A binder for the acyl-CoA thioesterase from Apibacter faced a site of mixed chemistry. Hydrophobic side chains from helix and strand lay among polar and charged groups, and covering such a surface means burying the greasy parts without leaving the polar ones short of partners. All structures and binding outcomes described here were computed, not measured.

Target sequence: MLYQAKRWVRPEDLNPHNTLFAGRLLDWVNEQIGIATVVHLKNNKFAARNISNINFLSPARSGEVIEIGVEMINMGKSSITFKAEVFNYSTQKKMLTIDKIIMVCLDDGGNPIPHGLIF

Starting design, a 69-residue minibinder with two helices joined by a loop: SIEEEIKRLKAILKELKKAEKILDRELDVRAENGDWNMDIMNGIAFTLFKVKYAISETEYEIKELEAML

Computed backbone of the complex, before any changes:
Amino acid sequence: MLYQAKRWVRPEDLNPHNTLFAGRLLDWVNEQIGIATVVHLKNNKFAARNISNINFLSPARSGEVIEIGVEMINMGKSSITFKAEVFNYSTQKKMLTIDKIIMVCLDDGGNPIPHGLIF
Amino acid sequence: SIEEEIKRLKAILKELKKAEKILDRELDVRAENGDWNMDIMNGIAFTLFKVKYAISETEYEIKELEAML
């Protein structure tokens, strides 16, 4: 299942070199991963276990439209594994890829619990 | 000089890679010990995301400067 958000890069999102601030991009990506986790688990208690194989590929500039995609690729008993990609529609280039993000479902006591989902 | 800037960036890169290893290890240690405080683990994971970005940027800049020699 794919979770997507499209964003317009605004002048206020830019660094002095007229490209999208890295901090802004990373915040948006992190937000989308959190949203995908909450929507899938129907639970706001989770911990990030791992984030690996991150590739930073190309920039975005003012007025360009980007898409932040997060896709579930695997499940464990208590965990969901996602991949992520940021695509620039204006340049037709990938901006960022993340091969693996592992999120672990927690109970109110902070212990891993089965999420009960079937992959 | 270009060489001096390369040397400074390589020193920065070395420290960033150390931080990356410590943060990766801390996630493993906490999981192994059953310590799943989500604010701490998610804070570590997001910091790790930023450190990986800084490593990538530093490596790119070193390569650009080396190409100028």
């Amino acid at each position: 299942m794919l979770y997507q958000a499209k964003r317009w890069v605004r002048p206020e999102d830019l660094n002095p070199h007229n490209t999208l601030f890295a901090g802004r991009l990373l915040d948006w990506v992190n937000e989308q991963i959190g949203i995908a986790t909450v929507v899938h688990l129907k639970n706001n208690k989770f911990a990030a276990r791992n984030i690996s194989n991150i590739n930073f590929l190309s920039p975005a500039r003012s007025g360009e439209v980007i898409e932040i995609g997060v896709e579930m690729i695997n499940m464990g008993k208590s965990s969901i594994t996602f991949k992520a990609e940021v695509f620039n529609y204006s340049t037709q280039k990938k901006m960022l890829t993340i091969d693996k993000i592992i999120m672990v479902c927690l109970d109110d006591g902070g212990n891993p619990i089965p999420h009960g989902l079937i992959f | 000089s270009i060489e001096e800037e390369i040397k400074r960036l390589k020193a920065i890169l070395k420290e960033l890679k150390k931080a990356e290893k410590i943060l990766d290890r801390e996630l493993d240690v906490r999981a192994e010990n059953g310590d799943w405080n989500m604010d701490i683990m998610n804070g570590i994971a997001f910091t790790l995301f930023k450190v990986k970005y800084a490593i990538s940027e530093t490596e790119y800049e070193i390569k650009e400067l080396e190409a100028m020699l």

In round 1, variant Trp36Gln/Lys52Ser had far lower predicted affinity than the starting design, which remained the baseline. The binder's loop residue Trp36 had rested against target Ala47, Arg49, Val104, Leu106 and Pro112, and Lys52, in its second helix, against target Ile54. The variant could not be placed reliably. Losing the broad indole was a plausible cause, but the mutations were not separated.

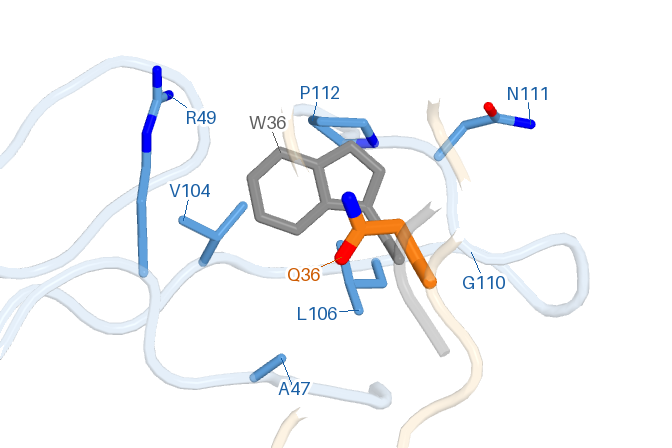
Trp36Gln, with the old side chain gray, the new one orange and target residues, including Ala47, Arg49 and Pro112, blue. The close-ups each come from a single predicted structure, whose polar contacts are dashed; the description keeps to bonds found in a majority of the models.

Against the baseline, Phe49His likely lost on binding in round 2. From the binder's second helix, Phe49 had reached a hydrophobic patch that included target Leu26, Val29, Ile51, Ile54 and Ile98. Histidine gave no trustworthy binding geometry, perhaps because its polar ring is costly to bury among aliphatic side chains.

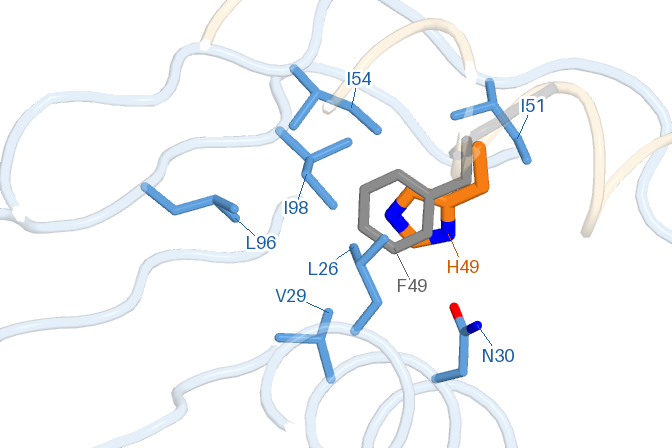
Phe49His with target Leu26, Val29, Ile51 and Ile54.

For Val29Glu/Ala45Phe, in round 3, the model indicated improved binding, and both mutations entered the baseline. On the binder's second helix, Ala45 had only grazed target Ala48 and Ile51, whereas phenylalanine engaged them along with Asn50 and Ile101. Binder Leu48 also settled onto target Ile51. Position 29, in the first helix, had no lasting contact either way, so better filling at 45 was the likelier, though unproven, explanation.

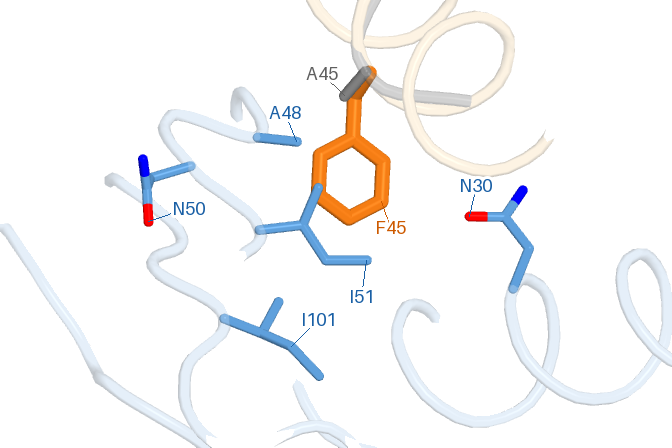
Ala45Phe with target Ala48, Asn50, Ile51 and Ile101.

On the round 4 prediction, Asn42Met/Phe49Trp would leave binding about the same, and it was not adopted. Asn42, in the binder's second helix, had hydrogen-bonded to the backbone of target Phe46 and Ala48; methionine offered nonpolar contact there instead. Binder Trp49 kept the phenylalanine's partners. Added packing, including binder Phe45 against target Met103, may have offset the lost bonds.

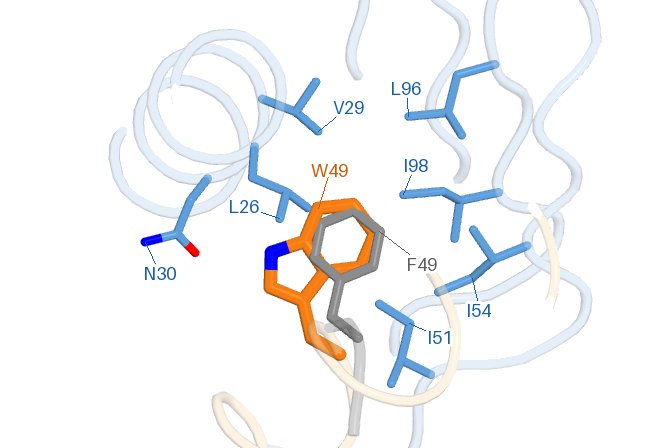
Phe49Trp with target Leu26, Val29, Ile51 and Ile98.

Predicted affinity was roughly maintained after Phe49Leu/Lys50Asn in round 5, so the baseline stood. The smaller leucine reached only target Asn30 and Ile51, while neighboring binder position 50 skimmed target Leu26 before and after. An aromatic ring at binder position 49 therefore seemed dispensable.

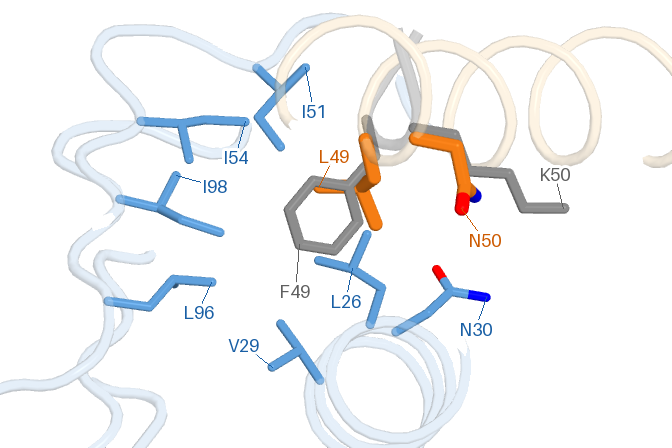
Phe49Leu/Lys50Asn with target Leu26, Asn30 and Ile51.

Introducing Tyr60Phe in round 6 kept computed affinity near the baseline, and tyrosine stayed. Late in the binder's second helix, neither ring held a steady contact with the target, so the hydroxyl apparently had little to contribute.

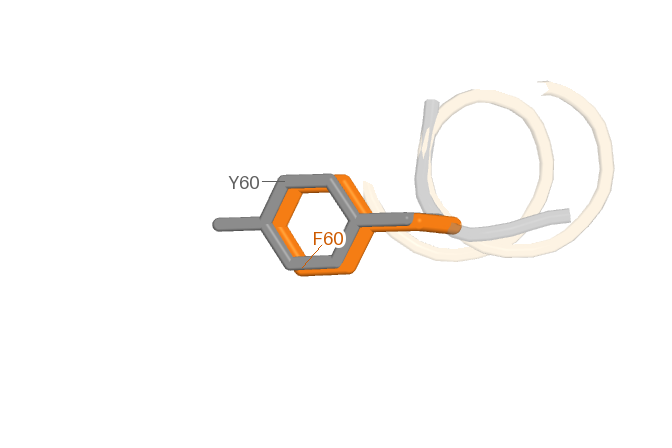
Tyr60Phe, with no target residue near enough to draw.

In round 7, variant Trp36Leu showed lower predicted affinity than the baseline. Leucine met target Gly109 and Gly110 in place of the broad surface that the indole had covered, and binder Asn42 lost its backbone hydrogen bonds. The tryptophan may thus have helped seat the adjoining helix.

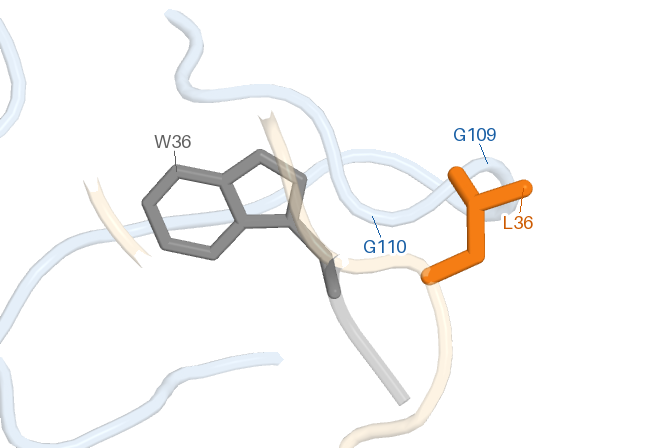
Trp36Leu with target Gly109 and Gly110, the old binder superimposed on the new pose.

Against the baseline, Ser56Val likely tied on binding in round 8 and was set aside. Both side chains at this second-helix position leaned on target Phe56, and valine's extra nonpolar bulk found no new partner.

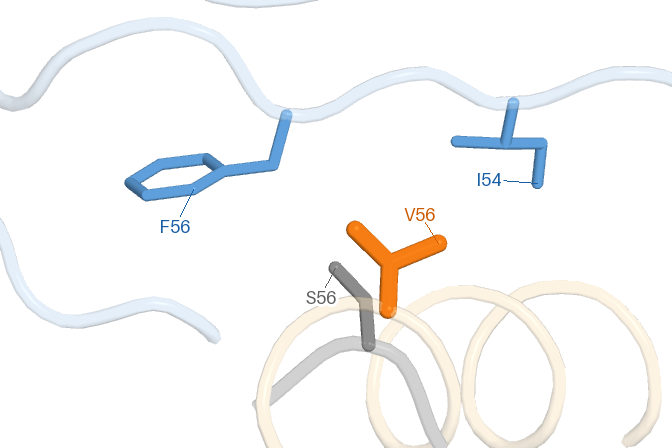
Ser56Val with target Ile54 and Phe56.

The model's verdict on Leu48Tyr, in round 9, was severely impaired binding. Tyrosine still touched target Ile51, as leucine had, but binder Phe46 lost contact with target Leu26 and Asp27. The larger ring may have disturbed the seating of the second helix, although these modest changes hardly explained so large a drop.

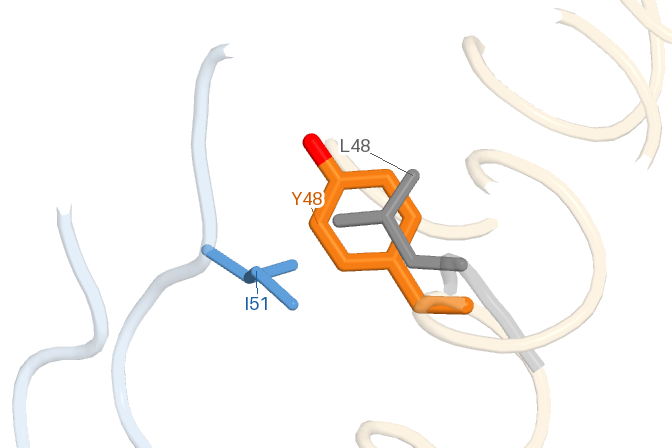
Leu48Tyr with target Ile51.

On the round 10 prediction, Phe45Tyr would make binding stronger, and it was carried forward. The ring retained target Ala48, Ile51 and Ile101 and traded Asn50 for Met103. Binder Phe49, Lys52 and Tyr53 gained contacts with target Asn30, Ser52 and Leu96, respectively. No hydrogen bond appeared for the new hydroxyl, so the benefit may have come from an adjusted fit.

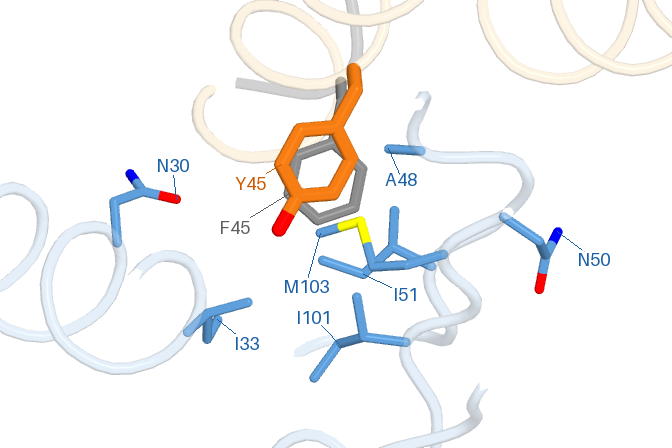
Phe45Tyr with target Ala48, Ile51, Ile101 and Met103.

In round 11, modelled affinity was again maintained after Tyr60Phe, which was not kept. Binder Tyr60 now lay against target Phe56 and Leu57, and phenylalanine preserved these contacts while adding Ser58. Even within the interface, the hydroxyl seemed unimportant.

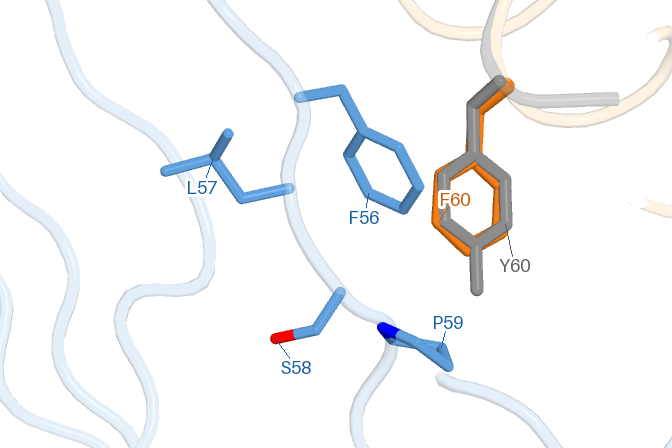
Tyr60Phe with target Phe56, Leu57 and Ser58.

Introducing Ile12Glu/Phe46Met in round 12 raised predicted affinity, and the pair joined the baseline. Position 12, in the binder's first helix, made no persistent target contact in either form. Met46, in the second, lay against target Asn30 just as phenylalanine had. The contacts did not explain the gain, and neither mutation could be credited alone.

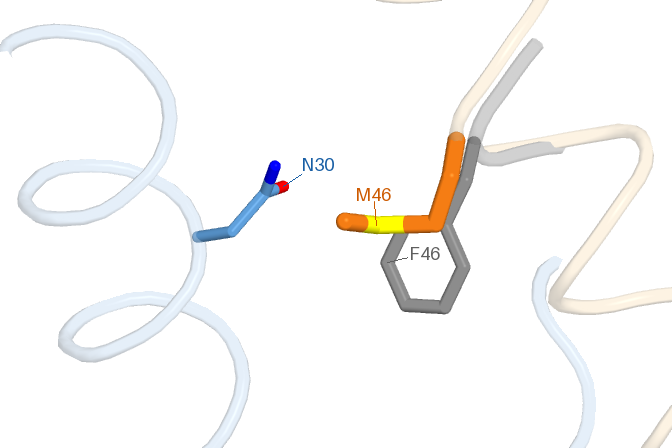
Phe46Met with target Asn30.

Variant Trp36Asn/Lys50Arg, in round 13, had much lower computed affinity than the baseline. Asparagine reached only target Gly110, and the salt bridge from binder Asp28 to target Arg49 disappeared. Binder Arg50 gained contact with target Leu26 and a salt bridge to target Asp27, apparently too little to make up for the missing indole.

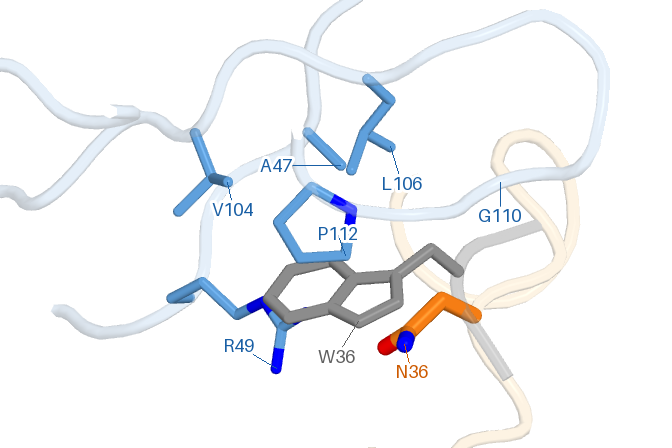
Trp36Asn with target Ala47, Arg49 and Gly110.

Against the baseline, Tyr45Val/Tyr60Asn likely lost heavily on binding in round 14. Valine held target Ala48 and Ile51 but fell short of Ile101 and Met103, while asparagine let go of target Phe56, Leu57 and Ser58. Removing either ring could have hurt, and both replacements are also relatively poor helix formers.

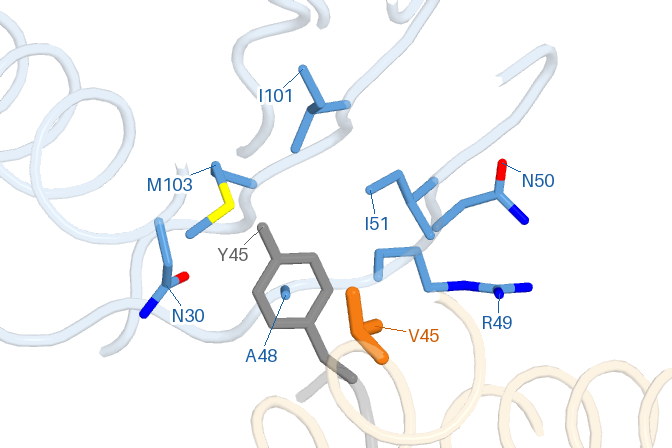
Tyr45Val with target Ala48, Ile51, Ile101 and Met103.

For Asp28Glu/Tyr45Met, in round 15, the model gave greatly impaired binding. Glutamate preserved the salt bridge from the binder's first helix to target Arg49. Methionine contacted target Ala48, Asn50 and Ile51 but, like valine, missed Ile101 and Met103. This suggested a need for a ring at binder position 45, though a cost from the longer acid could not be excluded.

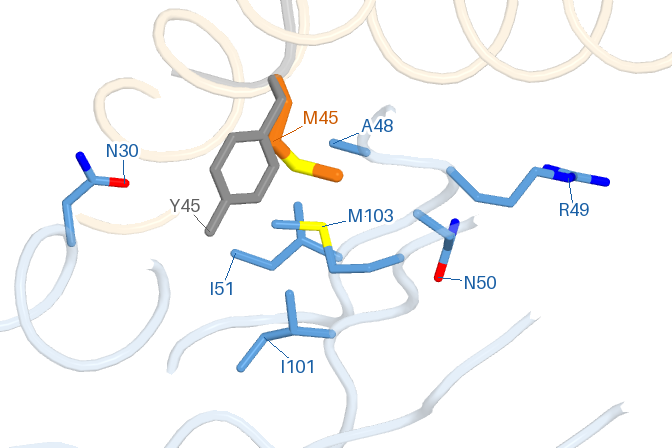
Tyr45Met with target Ala48, Asn50, Ile101 and Met103.

On the round 16 prediction, Leu27Ile/Met46Gln would make binding much weaker. In the binder's first helix, isoleucine pressed on target Arg49, which leucine had only brushed, and binder Gln46 replaced packing against target Asn30 with a hydrogen bond. These contacts did not account for the loss; the cost of dehydrating an amide, or of beta branching in a helix, might have contributed.

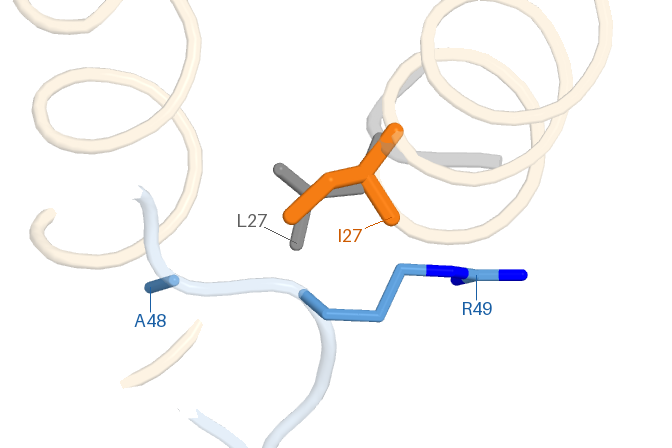
Leu27Ile with target Ala48 and Arg49.

Predicted affinity held about level after Met38Pro/Phe49Met in round 17, leaving the baseline unchanged. Early in the binder's second helix, where proline is most easily accommodated, Pro38 kept target Leu106 but gave up target Lys45 and Phe46. Binder Met49 retained only target Leu26 and Ile51. A new hydrogen bond from binder Lys52 to target Asn53 may have compensated.

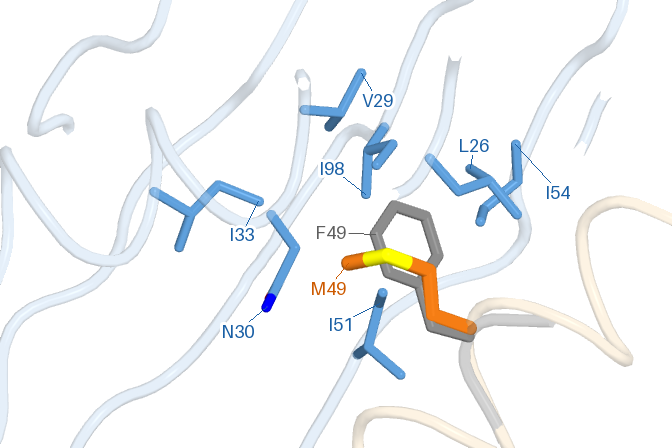
Phe49Met with target Leu26, Val29, Ile51 and Ile54.

Introducing Asn42Met alone in round 18 sharply lowered predicted affinity. The hydrogen bonds to the backbone of target Phe46 and Ala48 vanished, the binder shifted, and its Asp28 and Ala31 parted from target Arg49. The asparagine probably helped fix the binder's position. The same mutation had been tolerated in round 4, so its cost seemed to depend on context, whether the accompanying Phe49Trp or the earlier baseline.

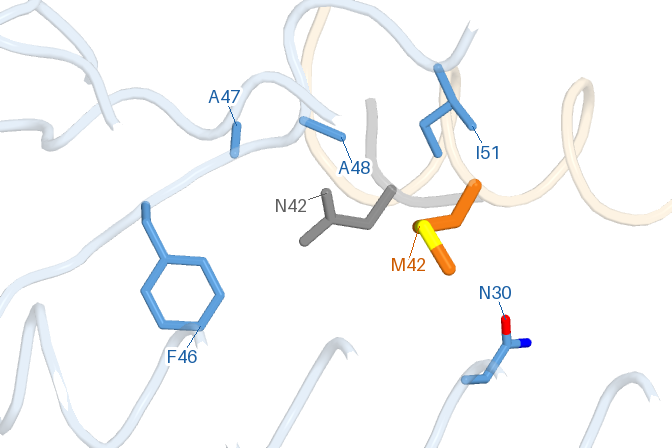
Asn42Met with target Phe46, Ala47 and Ala48.

In round 19, variant Trp36Glu/Lys50Val had lower modelled affinity than the baseline. Glutamate made only glancing contact with target Gly110, and binder Asp28 again lost its salt bridge to target Arg49. Valine, like lysine, scarcely reached target Leu26, so the likelier cause was exchanging the indole for a charged group beside a largely nonpolar surface.

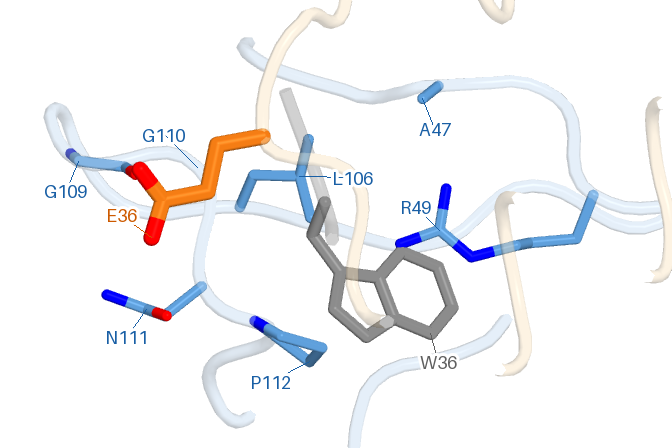
Trp36Glu with target Arg49, Leu106, Gly110 and Pro112.

The best design was the one from round 12. It carried Ile12Glu/Val29Glu/Ala45Tyr/Phe46Met relative to the start, had a confidently modelled interface, and was predicted to bind far better.

Final sequence: SIEEEIKRLKAELKELKKAEKILDRELDERAENGDWNMDIMNGIYMTLFKVKYAISETEYEIKELEAML

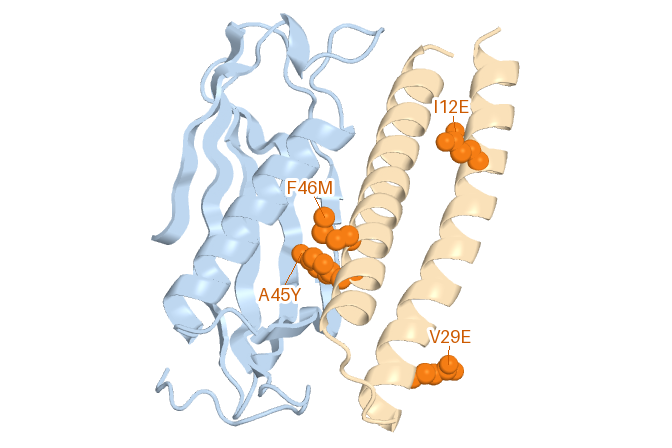
The final complex, with the target pale blue, the binder pale orange and side chains that differ from the start as orange spheres.

Overall, the predictions favored tryptophan at binder position 36, covering target Ala47, Arg49, Val104, Leu106 and Pro112, and an aromatic ring at binder position 45, preferably tyrosine, reaching target Ile101 and Met103. The favored pose also had binder Asn42 bonded to the target's strand backbone and binder Asp28 paired with target Arg49. Binder position 49 appeared to need hydrophobicity more than a particular shape, although its tolerated replacements all came with other mutations. Binder Tyr53, never varied, covered target Ala22, Leu26 and Phe56.

Elsewhere on the binder, the predictions accepted serine or valine at 56 and tyrosine or phenylalanine at 60, and they favored methionine at 46 in company with Glu12. They argued against smaller residues at 36, nonaromatic ones at 45, histidine at 49, tyrosine at 48, Asn42Met on its own and the Leu27Ile/Met46Gln pair. A new salt bridge or hydrogen bond was no guarantee of stronger predicted binding.